Client: The target is the UPF0538 protein C2orf76 homolog from Danio rerio.

Target sequence: MMCDRAVLTVRLVRSFEHRNFKPLVFKDVNLDQTVDEFISFVKQDISVRAGLPPPFRKFDYDTLKIIHQAHGAKTNELVMSLEDDEKLILREGCRLRACGVANETELAFFKMTDYIKFKADPHSEW

Starting minibinder: SIEERMREKARPFEEFHRENREKYGASLEDVLEMAIQWIESDIEKGLYSEEELRVLIRHYIRILRELRAEQ

This is the structural model for those sequences.
Amino acid sequence: MMCDRAVLTVRLVRSFEHRNFKPLVFKDVNLDQTVDEFISFVKQDISVRAGLPPPFRKFDYDTLKIIHQAHGAKTNELVMSLEDDEKLILREGCRLRACGVANETELAFFKMTDYIKFKADPHSEW
Amino acid sequence: SIEERMREKARPFEEFHRENREKYGASLEDVLEMAIQWIESDIEKGLYSEEELRVLIRHYIRILRELRAEQ
Repeated sequence: MMCDRAVLTVRLVRSFEHRNFKPLVFKDVNLDQTVDEFISFVKQDISVRAGLPPPFRKFDYDTLKIIHQAHGAKTNELVMSLEDDEKLILREGCRLRACGVANETELAFFKMTDYIKFKADPHSEW
Repeated sequence: SIEERMREKARPFEEFHRENREKYGASLEDVLEMAIQWIESDIEKGLYSEEELRVLIRHYIRILRELRAEQ
């Protein structure tokens, strides 16, 4: 079947605050699969990657978000926009294409509880 | 004091890298790679004075030496 022609970059986020992430490229991704199916595929793929350090391979990622810089932003945020979660976080049961994923889309893959913590305390005052 | 404040700021660094070692089985080399990235991030964020960064990084180094010794 010739329906999956997308190349996606998935940035594994072990830590938001300190840039502990690693990008992975997935080719021939079927955009008509569900978010759940893609998450399962990614987790299975990374579990056997010999060159991926164990913290990145074994971490409990659970959430995908489209990486999108805020329009016109000159920000101190180094990973992705913290805005538009309702629009950019991929929902379970949604198909990737319907969630806005297209060829060459970059996705962050992270643990939601870490993300919530990061958003609640994004900086130390000085 | 600066020493006390930076020691507390170093606690998340210790917890993170110890979790990587103990829960996820990271080697010392893995820890060092991730620690370098952490330190670069702290330097780039501009949240600390030069004196604060010096003290903070000394605590990071102490923690890394402790992790190495446990190996």

Consultant: Every structure and outcome here is a computer prediction, not a laboratory measurement.

Client: What does N20Q do to the binder?

Consultant: Binder Asn20, in helix 1, hydrogen-bonds to target Arg14 and rests against Pro55. The substitution is predicted to diminish binding. Glutamine keeps both contacts, but the salt bridge from binder Glu19 to target Arg14 disappears, perhaps because the longer side chain nudges the arginine aside. Binder Asn20 stays.

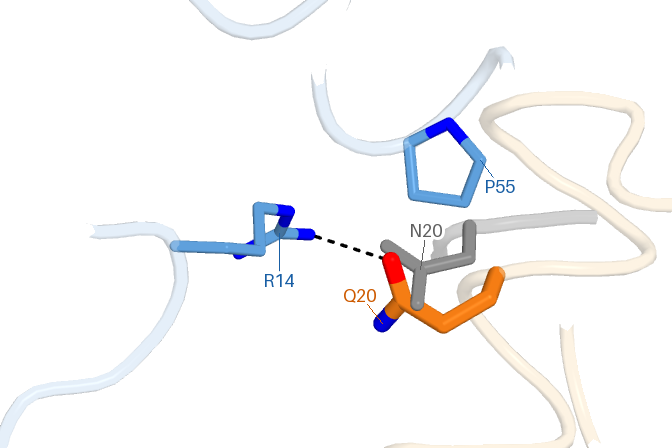
N20Q beside target Arg14 and Pro55, with the old side chain gray, the new one orange and target residues blue. These views use one predicted model apiece and draw its polar contacts as dashes; the discussion ignores those that don't recur across predictions.

Client: And Y24W?

Consultant: Binder Tyr24, in helix 1, lies against target Pro55, Lys58 and Phe59. With tryptophan, predicted affinity falls. The binder can no longer be placed reliably, so poor fit of the larger ring is only a guess.

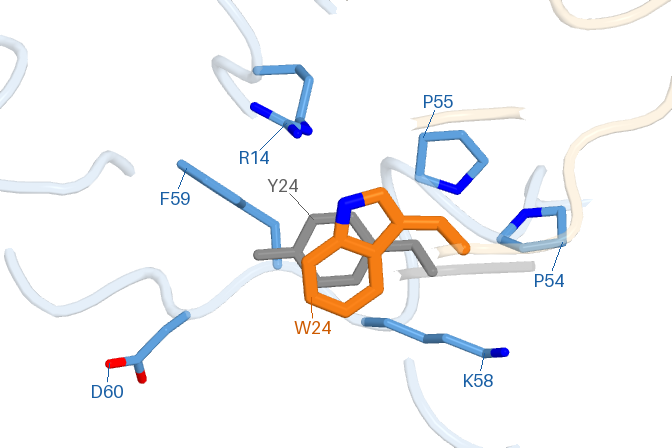
Y24W with target Pro55, Lys58, Phe59 and their neighbors.

Client: What about E50D?

Consultant: Binder Glu50, in helix 3, has no consistent target contact. Predicted affinity is essentially unchanged. Aspartate finds no partner either, which probably explains the indifference, although other binder residues now reach target Trp126. The substitution is not kept.

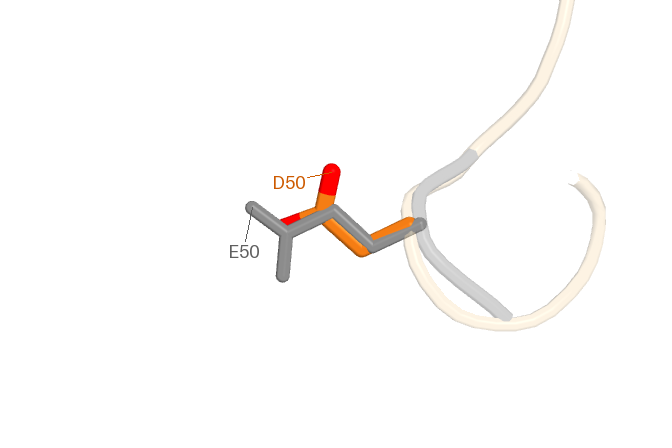
E50D, with no target residue near enough to draw.

Client: How does Q37W fare?

Consultant: Binder Gln37, in helix 2, touches target Arg19 and hydrogen-bonds to its backbone. This design is about as likely to bind, by the model. Tryptophan instead meets target Asn20, Lys22 and Phe56, while binder Glu44 loses its salt bridge to target Arg19. Gains and losses may cancel, and the starting sequence remains the best design so far.

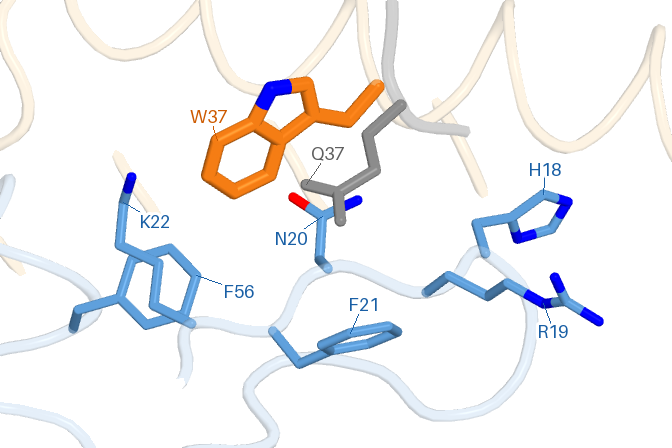
Q37W among target Arg19, Asn20, Lys22 and Phe56.

Client: What happens with K9S+K23H?

Consultant: Both sit in binder helix 1, where Lys9 has no regular partner and Lys23 just grazes target Asp60. The pair is predicted to bind far worse. No dependable arrangement of the complex emerges. Those sparse contacts don't explain the drop, and neither substitution can be blamed alone.

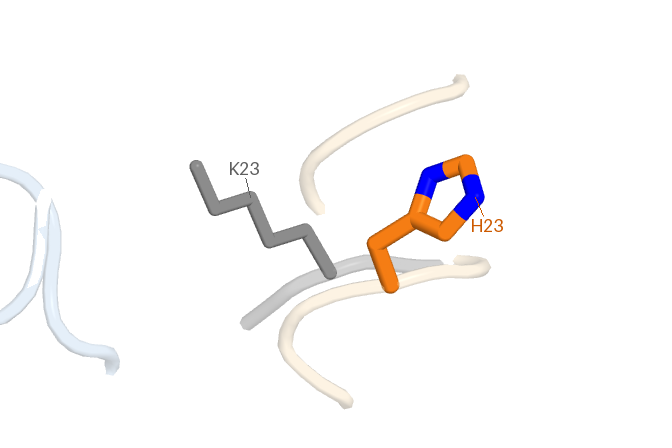
K23H, with the old binder overlaid on the new pose and no target residue close enough to show.

Client: And G25F+W38L?

Consultant: Binder Gly25, in the loop after helix 1, brushes target Pro54. Binder Trp38, in helix 2, leans on target His18 and hydrogen-bonds to it. Predicted affinity falls sharply, and the binder's placement becomes uncertain. Leucine cannot make that side-chain hydrogen bond, and phenylalanine may strain the loop, but their effects are not separable here.

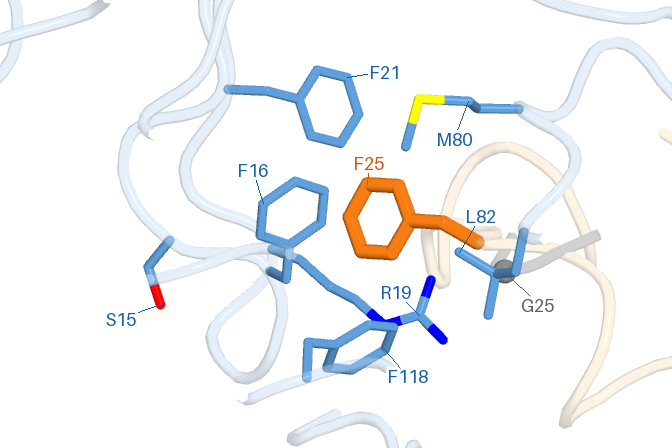
G25F, with the old binder overlaid on the new pose, near target Ser15, Phe16, Arg19 and Phe21.

Client: What does F16Y do?

Consultant: Binder Phe16, in helix 1, nestles against target Arg14, Ser15 and Asn20. Tyrosine is expected to reduce affinity in this design. It adds contact with target His18 and a hydrogen bond to target Asn20, but binder Trp38 and Ser41 lose their hydrogen bonds to target His18 and Glu17, respectively. Accommodating the hydroxyl in these surroundings may cost more than it returns.

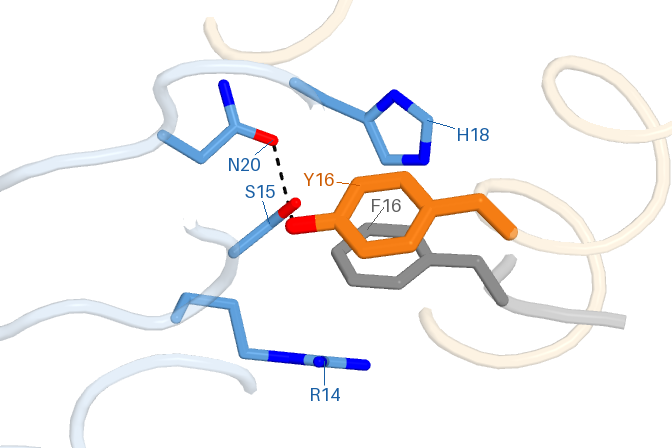
F16Y with target Arg14, Ser15, His18 and Asn20.

Client: How about F16K+L47W?

Consultant: Binder Phe16 covers that same patch, while Leu47, in the loop after helix 2, has no lasting target contact. This design is less likely to bind, by the model, and its contacts cannot be trusted. Replacing a ring with a positive charge beside target Arg14 could be unfavorable, though L47W may contribute too.

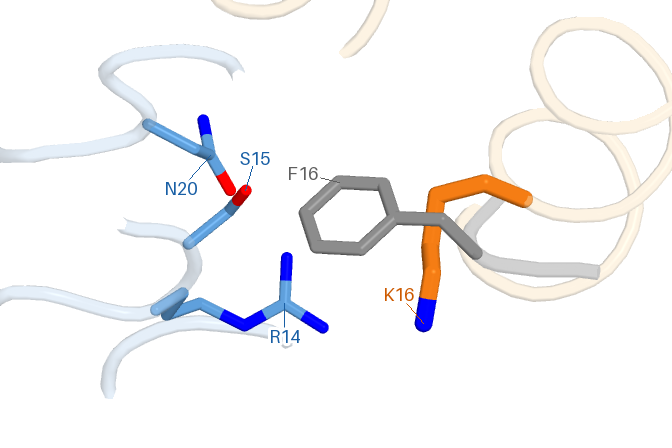
F16K near target Arg14, Ser15 and Asn20.

Client: What comes of G25A?

Consultant: Binder Gly25 makes only glancing contact with target Pro54 from its loop. Alanine is expected to reduce affinity greatly, and the binder settles into no clear position. So light a contact cannot account for this. Glycine allows backbone angles that other residues resist, so even a methyl group may distort the turn between the first two helices.

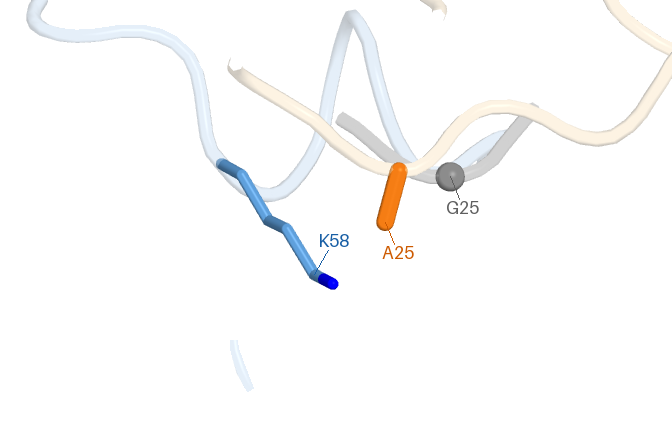
G25A with target Lys58.

Client: And K45R?

Consultant: Binder Lys45, in helix 2, only skims target Glu17 and His18. Arginine is predicted to boost binding. It lies against target Glu17, forms a salt bridge with it, and hydrogen-bonds to the backbones of Glu17 and His123. Its broad guanidinium group probably links partners that lysine cannot reach together. Although binder Glu33 loses its salt bridge to target Lys22, this becomes the best design so far.

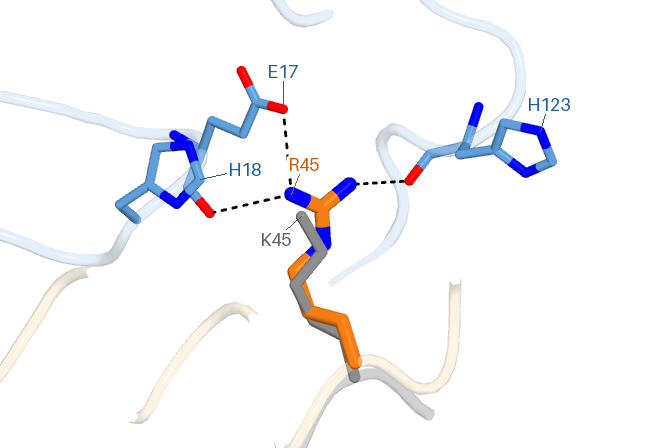
K45R with target Glu17, His18 and His123.

Client: With Arg45 in place, what does F16W do?

Consultant: Binder Phe16 still touches target Arg14, Ser15 and Asn20. The tryptophan version is predicted to bind worse. Contact with Ser15 goes, and target Arg14 loses its salt bridge to binder Glu19 and its hydrogen bond to binder Asn20. The bulkier ring seems to disturb that polar network, and binder Phe16 stays.

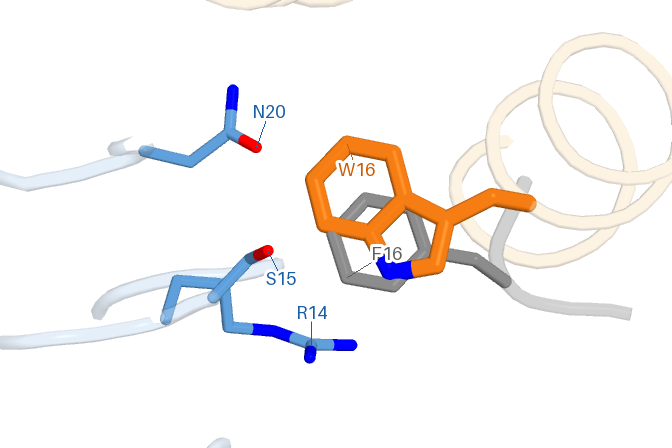
F16W beside target Arg14, Ser15 and Asn20.

Client: What about W38T?

Consultant: Binder Trp38, in helix 2, presses against target His18 and shares a hydrogen bond with it. Predicted affinity rises sharply, making this the best design so far. The binder shifts on the target. Its Thr38 still touches target His18, now hydrogen-bonding to that residue's backbone, and also makes a backbone hydrogen bond with target Arg19. Binder Phe16 reaches target His18, and binder Glu33 regains its salt bridge to target Lys22. The small polar side chain may let helix 2 settle where the bulky ring kept it out.

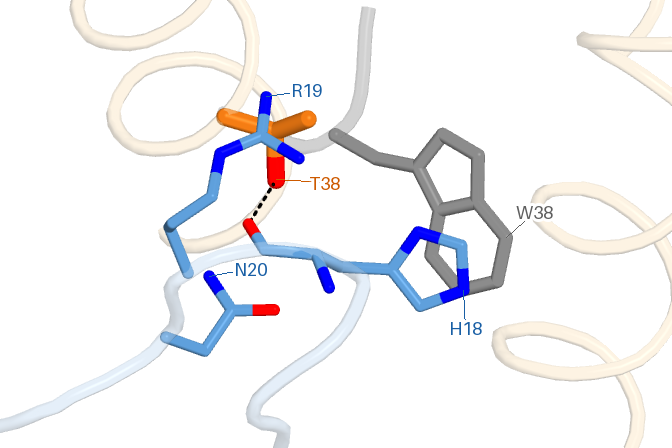
W38T with target His18, Arg19 and Asn20.

Client: How does F16Y+R21F fare on top of K45R+W38T?

Consultant: In helix 1, binder Phe16 now rests on target Arg14, Ser15 and His18, while binder Arg21 has no regular target partner. The pair is predicted to bind slightly better, and both substitutions are kept. Binder Tyr16 retains those contacts and hydrogen-bonds to target Asn20, as binder Thr38 now does too. Binder Phe21 finds no consistent partner. Tyrosine may fit more comfortably once Trp38 is gone, but R21F could also be responsible for the small gain.

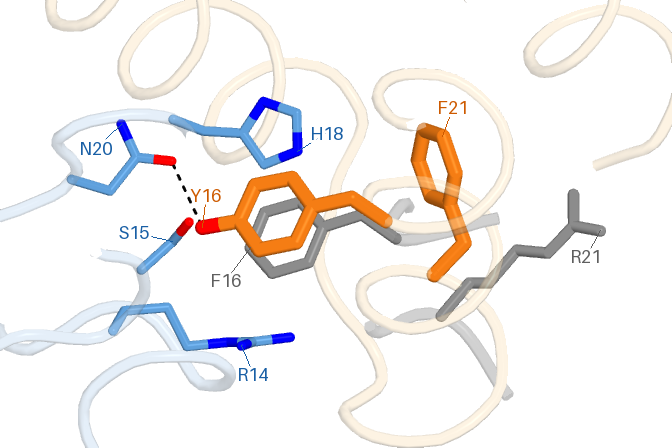
F16Y+R21F, with target Arg14, Ser15, His18 and Asn20.

Client: And Y16T?

Consultant: Binder Tyr16 spans target Arg14, Ser15, His18 and Asn20, hydrogen-bonding to the last. With threonine, the design is less likely to bind, by the model. Binder Thr16 touches and hydrogen-bonds to target His18 and makes a backbone hydrogen bond with Arg14, but misses Ser15 and Asn20. Binder Thr38 also loses its hydrogen bond to target Asn20. Threonine is probably too short to cover the patch, and Tyr16 stays.

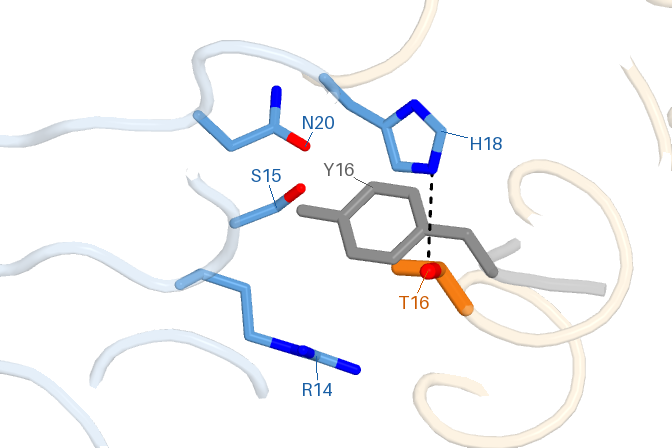
Y16T with target Arg14, Ser15, His18 and Asn20.

Client: Which design is best overall?

Consultant: The one carrying F16Y+R21F+W38T+K45R, which is predicted to bind far better than the start.

Final sequence: SIEERMREKARPFEEYHRENFEKYGASLEDVLEMAIQTIESDIERGLYSEEELRVLIRHYIRILRELRAEQ

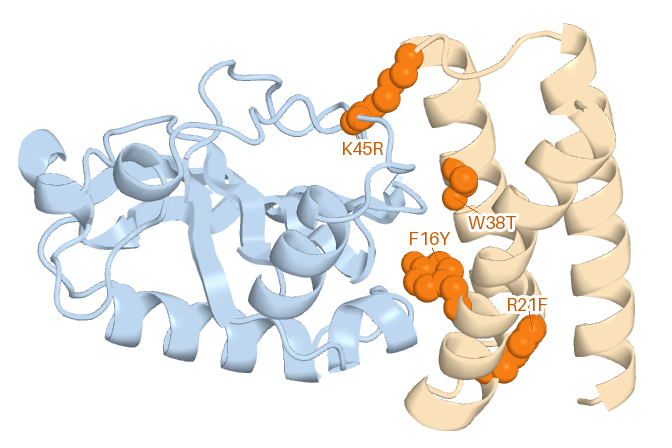
The final complex, with the target pale blue, the binder pale orange and the side chains that differ from the start as orange spheres.

Client: So what does this target want from a binder?

Consultant: The predictions favor two helices covering the target's Arg14 to Asn20 stretch and the patch around Pro55. On binder helix 1, that means a single aromatic ring at position 16, Glu19 and Asn20 to hold target Arg14, and Tyr24 against target Pro55, Lys58 and Phe59.

On binder helix 2, Met34 gives target Pro55 and Phe56 a hydrophobic partner, while Gln37 and Ser41 supply hydrogen bonds. The largest predicted gain comes from small, polar threonine at position 38, beside target His18. Arginine is favored over lysine at 45, although in the final complex its salt bridge is with target Glu77 and it sits close to the like charge of target Arg19.

The predictions argue against tryptophan at binder positions 16, 24 and 38, a short side chain at 16, a longer amide at 20, and replacing the loop's Gly25.